The starting design is a 117-residue nanobody with no reliably predicted seat on its target, a DUF4890 domain-containing protein from Flavobacteriaceae. Nothing here is measured: every structure and outcome is a computed prediction.

Target: MKKTISLIAFLVVTITSFAQSKSNWNEGRFERSKVYAEMAAKEFNLTKAQQEELYEMKVQHYEDQYEATQKFNKGEITKEEKKESNKKFGRYFNKLTGKNYKELKPFYDKVNKELAKLK

Starting nanobody: QVQLQESGGGLVQPGGSLRLSCAASGSISSFNTMGWYRQAPGKQREPVAISVNENRLLYAEPVKGRFTISRDNAQNKVYLQMNSLKPEDTAVYYCWLFQFDGSPSSWGQGTQVTVSS

Folding the sequences together gives this model.
């Protein structure tokens, strides 16, 4: 009576696994990180060294978000733990700019609009 | 604009090895992001191995443990050591350089890698 193990369920899982064997990285993530760092450097008068650091930190932020999303989808972390990558980057960016979230929100709105054009 | 030229491609049997080289026309710094992409027939260009900076290396899942990216900033070169090659590694391999000064990315012209019996 519980023998309806679905070959379909096995095939769906197998097909899904193959469809998810994409590379974690593409040129778009590096371009998004470059645009972010360039815009922040202009907005907040960052030095070249600070801009280079922000680029690397943004690349890391995208990687952390990807990994957290994978772990969350597997049930390995909570929704709150998934948010930690954003909080970590936010603490860094607050320190870098000397500004809080309310003061940064106009920049976040501006940069997100520009990043949306890179799709 | 930095120009890139790949070399070291060719025909190799499954299980074989190749070492790709990329020569840059100008100085590369430890902070430049650079690496290798590939494009197989009928597919989109995809990242293979990326040196985000001198200390941070990223690998696509299908090549982890088989491919190693390295760089020689003094000679303005980046390398891709490819071991345990498989037919699915057959592609044109492109060197890529991201300039942090706002310049567009630089691409090489590509080198063919063919893995076949």
């Amino acid at each position: 009576m519980k023998k309806t193990i679905s070959l379909i369920a096995f095939l769906v899982v197998t097909i899904t696994s193959f469809a998810q064997s994409k590379s974690n990285w593409n040129e778009g993530r590096f371009e998004r990180s470059k645009v972010y760092a360039e815009m922040a450097a202009k907005e907040f008068n960052l030095t070249k060294a600070q801009q280079e650091e922000l680029y690397e930190m943004k690349v890391q932020h995208y990687e952390d978000q990807y990994e957290a999303t994978q772990k969350f989808n597997k049930g390995e972390i909570t929704k709150e733990e998934k948010k930690e990558s954003n909080k970590k980057f936010g603490r860094y960016f607050n320190k870098l700019t000397g500004k809080n979230y309310k003061e940064l929100k106009p920049f976040y709105d501006k940069v997100n609009k520009e990043l949306a054009k890179l799709k | 604009q930095v120009q890139l030229q790949e070399s070291g491609g060719g025909l190799v049997q499954p299980g074989g090895s190749l070492r790709l080289s990329c020569a840059a026309s100008g100085s590369i710094s430890s902070f430049n992001t650079m690496g290798w992409y590939r494009q197989a027939p009928g597919k989109q260009r995809e990242p293979v191995a990326i040196s985000v900076n001198e200390n941070r290396l990223l690998y696509a899942e299908p090549v982890k443990g088989r491919f190693t990216i390295s760089r020689d900033n003094a000679q303005n070169k980046v390398y891709l050591q490819m071991n345990s090659l498989k037919p699915e590694d057959t592609a044109v391999y492109y060197c890529w350089l991201f300039q942090f000064d706002g310049s567009p990315s630089s691409w090489g012209q590509g080198t063919q890698v063919t893995v076949s019996s």

Numbering runs sequentially along each chain, without an antibody scheme. CDR1, CDR2 and CDR3 are the nanobody's variable loops. Each mutant is made from the parent sequence, the best design so far, and compared with it.

## Mutant 1: D101N and S105P

Q: The binder's Asp101 and Ser105 lie in CDR3, with no dependable contacts. Is predicted binding improved by D101N and S105P?

A: It appears not; little changes. Removing a charge and stiffening the backbone leaves the pose uncertain, and the parent sequence stays.

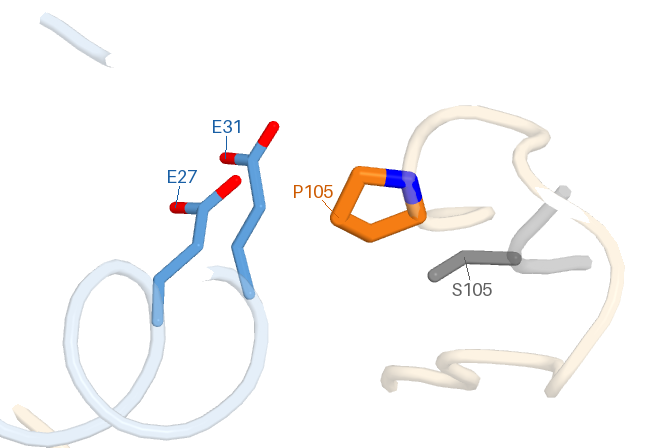
S105P near target Glu27 and Glu31, with the old side chain gray, the new one orange and target residues blue. Here and below, any dashes link polar atoms that lie close in one sampled model; the text goes by what most predictions agree on, which may be fewer bonds.

## Mutant 2: F31Y and F98G

Q: Phe31 in CDR1 and Phe98 in CDR3 also lack clear partners. Which direction does predicted binding move with F31Y and F98G?

A: Nowhere; it stays about flat. Adding a hydroxyl to one ring and deleting the other still gives no settled pose, and neither is kept.

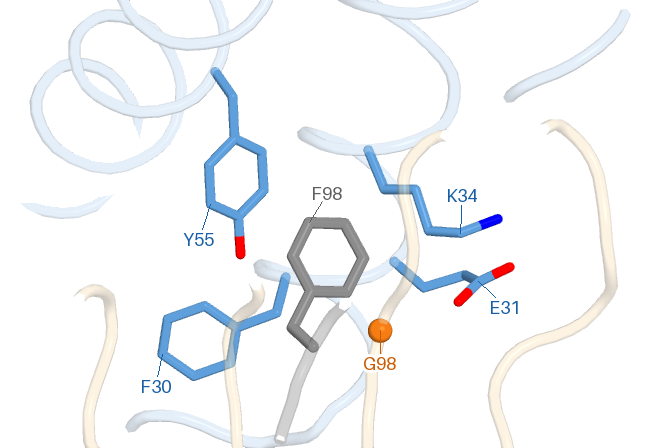
F98G with target Phe30, Glu31, Lys34 and Tyr55.

## Mutant 3: F98L

Q: Phe98 in CDR3 still has no assignable contacts. What happens to predicted affinity when F98L is introduced?

A: It rises sharply. The nanobody takes a defined pose, with Leu98 against target Phe30, Glu31, Lys34 and Tyr55. Leucine may fit where a ring is too bulky and glycine offers nothing to pack. F98L joins the parent sequence.

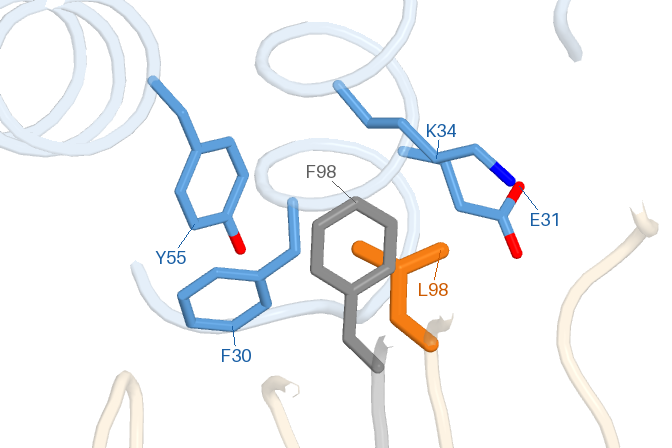
F98L with target Phe30, Glu31, Lys34 and Tyr55.

## Mutant 4: V52N

Q: Val52 in CDR2 grazes target Phe30 and Tyr55. Claim: V52N and the parent sequence are predicted to bind about equally. True or false?

A: False; the mutant is predicted to bind worse. Asn52 hydrogen-bonds to target Glu56, but binder Tyr37 and Gln99 lose hydrogen bonds to target Trp25 and Lys34, respectively. A polar amide probably suits the aromatic surroundings less well than valine.

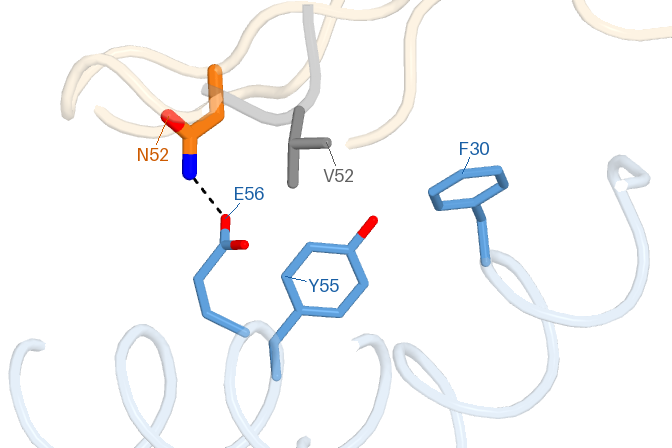
V52N with target Phe30, Tyr55 and Glu56.

## Mutant 5: Y59H

Q: Tyr59 in CDR2 only brushes target Trp25. How does Y59H change predicted binding?

A: It leaves it much as is. His59 is similarly marginal against target Trp25, suggesting that little depends on this ring. Tyrosine stays.

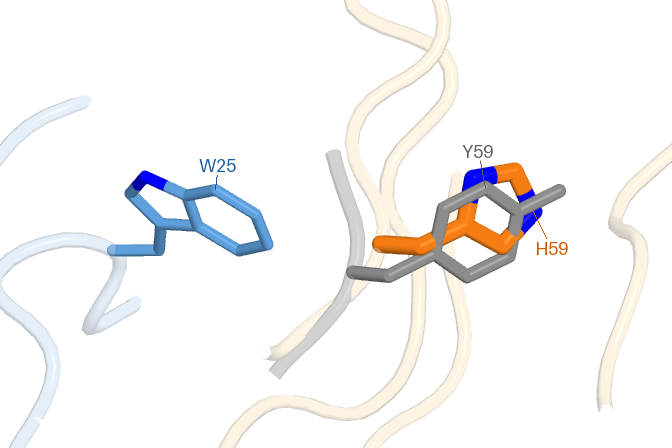
Y59H beside target Trp25.

## Mutant 6: Y59L

Q: Y59L removes the aromatic ring that skims target Trp25. Could it weaken the modelled interaction?

A: Unlikely; it should stay similar. Leu59 lightly meets target Ser17, Phe18 and Trp25, and binder Ile50 gains packing against that tryptophan. Position 59 seems tolerant because it is peripheral, and the parent sequence is unchanged.

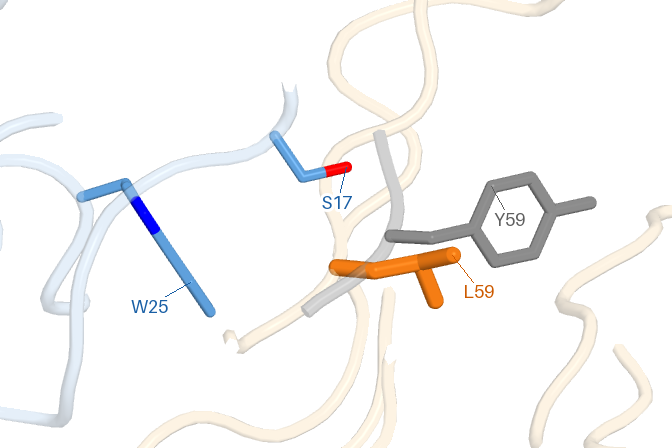
Y59L with target Ser17 and Trp25.

## Mutant 7: R56F

Q: Arg56 in CDR2 hydrogen-bonds to target Gln60 and forms a salt bridge with target Glu63. Is predicted binding improved by R56F?

A: It appears so. Phe56 lies against target Glu56, Val59 and Gln60, binder Val52 closes on target Tyr55, and framework contacts rearrange. Covering this helix with a ring may be worth more than polar bonds that compete with water. R56F is carried forward.

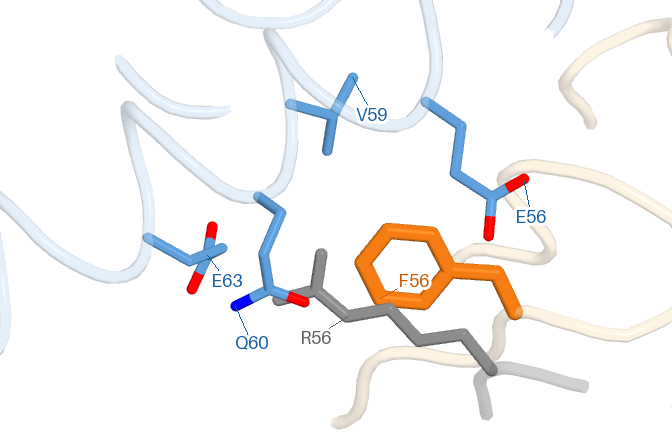
R56F with target Glu56, Val59, Gln60 and Glu63.

## Mutant 8: L58A and S105L

Q: Leu58 in CDR2 rests on target Phe30 and Glu63, while Ser105 in CDR3 hydrogen-bonds to target Glu31. Which direction does predicted binding move with L58A and S105L?

A: Steeply downward. In a shifted pose, Ala58 meets target Phe18 and Trp25, and Leu105 meets target Glu27. The lost hydrophobic bulk, the lost hydrogen bond or both could be responsible.

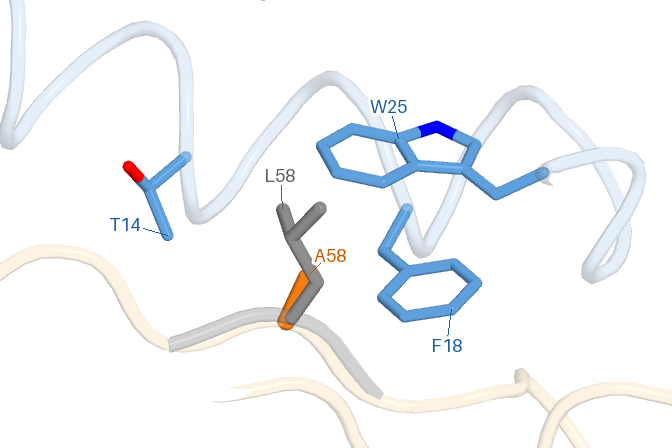
L58A with target Thr14, Phe18 and Trp25, the old binder laid onto the new pose.

## Mutant 9: N53T and F56G

Q: In CDR2, Asn53 hydrogen-bonds to target Glu56, and Phe56 covers target Glu56, Val59 and Gln60. What happens to predicted affinity with N53T and F56G?

A: It falls. The pose moves, and Thr53 keeps the hydrogen bond, but Gly56 makes no lasting contact. The missing ring is the likelier cause, though the substitutions are not separated.

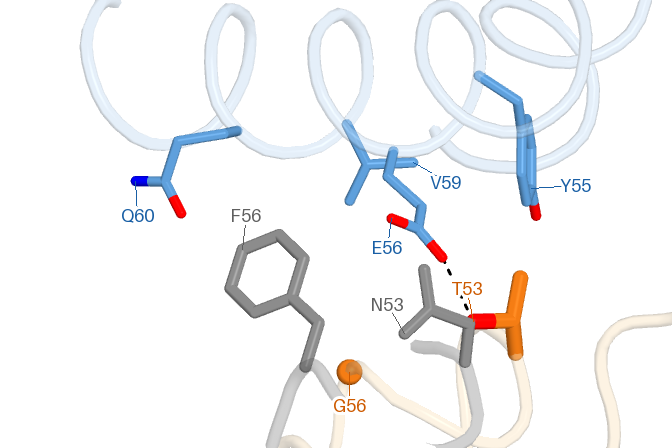
F56G and N53T with target Tyr55, Glu56, Val59 and Gln60.

## Mutant 10: T33L and Q99T

Q: Thr33 in CDR1 touches target Phe30 and hydrogen-bonds to target Tyr55; the backbone of Gln99 in CDR3 bonds to target Lys34. Claim: T33L with Q99T leaves predicted binding about equal. True or false?

A: False; the mutant is predicted to bind far worse. Thr99 retains the backbone bond, while Leu33 touches both rings without a hydrogen bond. The pose shifts, and binder Val52 loses its packing. Position 33 is suspect, but this pair cannot establish that.

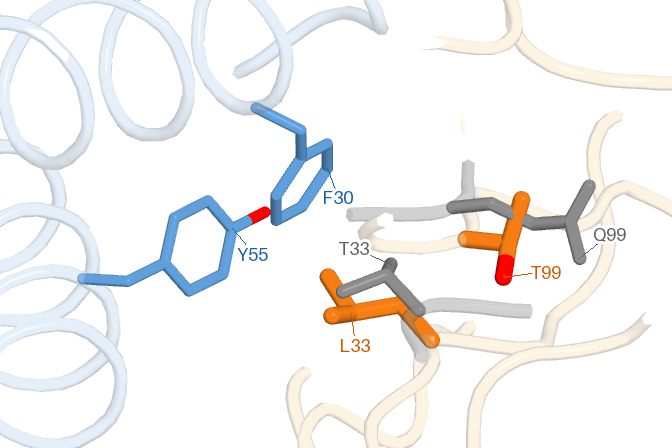
T33L and Q99T with target Phe30 and Tyr55.

## Mutant 11: L98E

Q: Leu98 in CDR3 nestles among target Phe30, Glu31 and Lys34. Briefly, how does L98E change predicted binding?

A: It erodes it severely. Glu98 forms a salt bridge with target Lys34, but leucine's packing is gone and the nanobody moves. The bridge probably cannot repay the cost of placing a negative charge beside target Phe30 and Glu31.

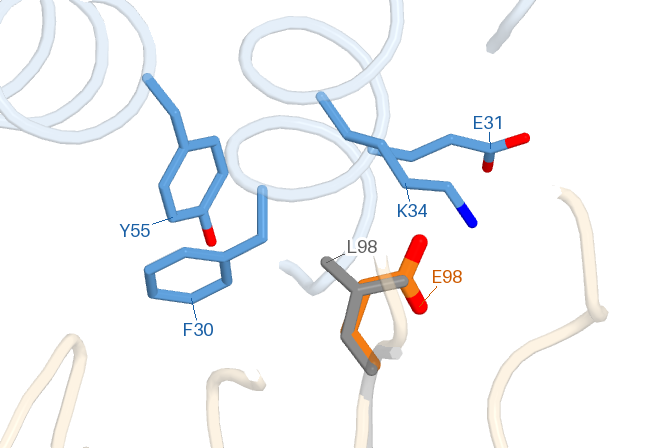
L98E with target Phe30, Glu31, Lys34 and Tyr55.

## Mutant 12: G102A

Q: Gly102 in CDR3 scarcely reaches target Lys34. Could G102A weaken the modelled interaction?

A: Unlikely; it should stay similar. The pose adjusts, and the Ala102 backbone gains a hydrogen bond to target Lys34 as binder Ser103 loses its own. This looks like an even trade, and glycine stays.

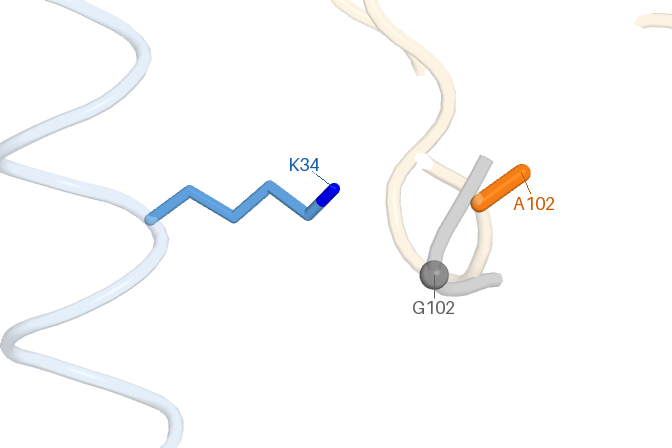
G102A beside target Lys34.

## Mutant 13: T33L

Q: Thr33 in CDR1 sits against target Phe30 and hydrogen-bonds to target Tyr55. Is predicted binding improved by T33L alone?

A: It appears not; it worsens greatly. Leu33 again touches both rings without the hydrogen bond, and in the altered pose binder Val52 parts from target Tyr55 and Val59. T33L therefore does harm without Q99T, probably because the site needs a small side chain with a hydroxyl.

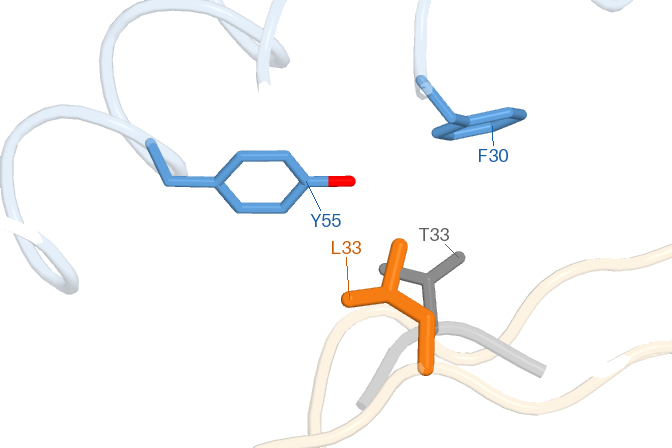
T33L with target Phe30 and Tyr55.

## Mutant 14: S103I

Q: Ser103 in CDR3 hydrogen-bonds to target Lys34 through its backbone. Which direction does predicted binding move with S103I?

A: Nowhere to speak of. Ile103 keeps that bond while some framework contacts are exchanged. The side chain probably matters little because the backbone makes the contact. Serine stays.

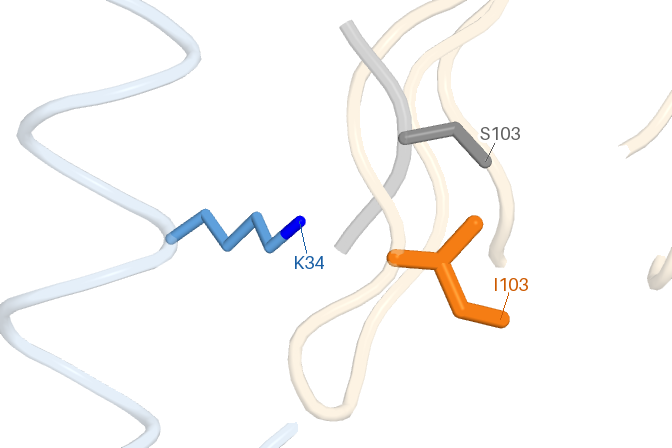
S103I beside target Lys34.

## Mutant 15: L98F

Q: Leu98 in CDR3 contacts target Phe30, Glu31 and Lys34. What happens to predicted affinity when L98F restores the original residue, now alongside R56F?

A: It falls sharply. Phe98 reaches target Phe30, Lys34 and Tyr55, but the pose changes, costing binder Val52 its packing against target Tyr55 and binder Ser103 its backbone bond. The rigid ring seems to fit only by displacing other contacts.

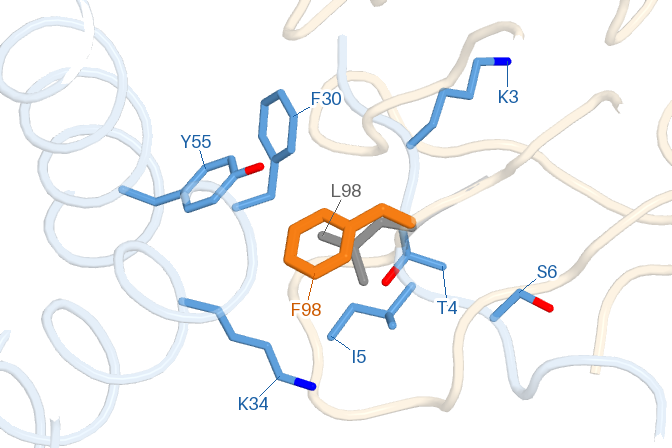
L98F with target residues including Phe30, Lys34 and Tyr55, the old binder laid onto the new pose.

## Mutant 16: V52S

Q: Val52 in CDR2 leans on target Tyr55 and Val59. Claim: V52S and the parent sequence are predicted to bind about equally. True or false?

A: False; predicted binding is far worse. Ser52 hydrogen-bonds to target Glu56, the pose moves, and binder Phe56 leaves target Gln60. As with asparagine, a polar bond seems a poor replacement for valine's nonpolar surface.

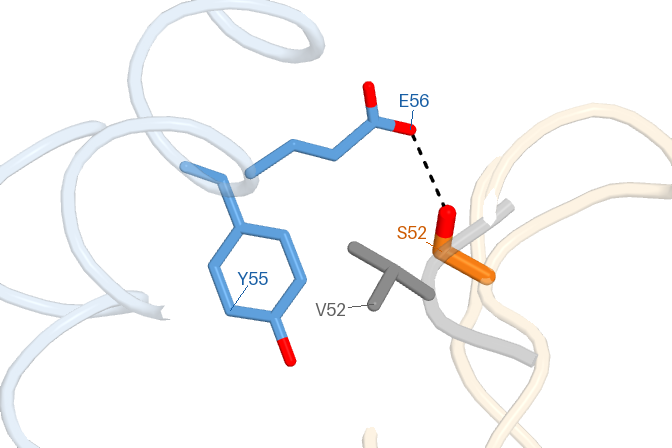
V52S with target Tyr55 and Glu56, the old binder laid onto the new pose.

## Mutant 17: N53S and D101N

Q: Asn53 in CDR2 hydrogen-bonds to target Glu56, while Asp101 in CDR3 has no consistent partner. In short, how do N53S and D101N change predicted binding?

A: They boost it, and both are kept. Ser53 preserves the hydrogen bond, the Asn101 backbone bonds to target Lys34, and a shifted pose brings binder Phe31 against target Glu56. A smaller side chain or the removed charge may let the loops settle, but neither substitution can be credited alone.

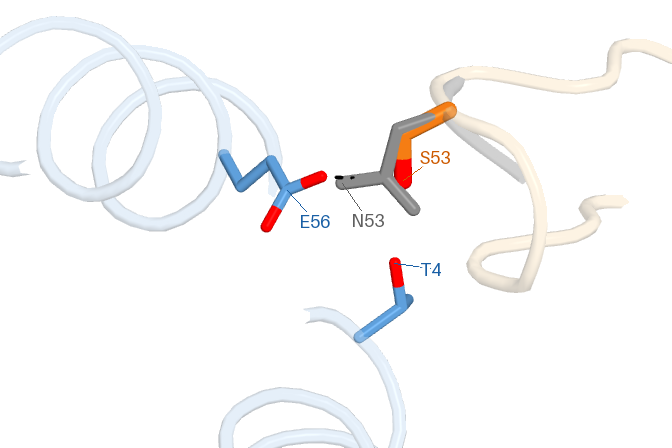
N53S with target Thr4 and Glu56, the old binder laid onto the new pose.

## The resulting design

The best design carries N53S, R56F, F98L and D101N. It has a confidently modelled interface and is predicted to bind far better than the start.

Final nanobody: QVQLQESGGGLVQPGGSLRLSCAASGSISSFNTMGWYRQAPGKQREPVAISVSENFLLYAEPVKGRFTISRDNAQNKVYLQMNSLKPEDTAVYYCWLLQFNGSPSSWGQGTQVTVSS

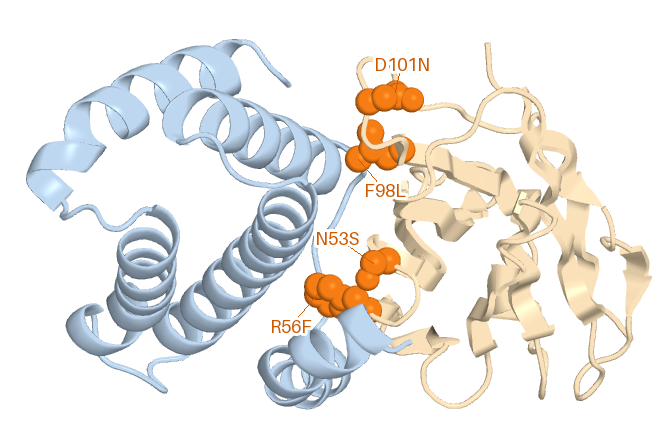
The final complex, with the target pale blue, the binder pale orange and side chains that differ from the start as orange spheres.

The predictions favor closely fitted nonpolar side chains on the target's helices. The binder's Leu98 sits among target Phe30, Glu31 and Lys34, its Val52 against target Tyr55 and Val59, and its Phe56 across target Glu56, Val59 and Gln60. Binder Ile50 and Leu58 extend this surface over target Trp25 and Phe30, though neither is tested alone.

Around that packing, the favored design uses small hydroxyl side chains: binder Thr33, Ser53 and Ser105 hydrogen-bond to target Tyr55, Glu56 and Glu31, respectively, with the clearest evidence for Thr33. The CDR3 backbone at positions 99, 101 and 103 holds target Lys34. Binder positions 59, 102 and 103 tolerate the substitutions tried, without gain.

The predictions argue against phenylalanine or glutamate at binder position 98, polar residues at 52, leucine at 33 and, less certainly, trimming the side chains at 56 or 58. On this target, they favor keeping snug hydrophobic packing over trading it for a new hydrogen bond or salt bridge.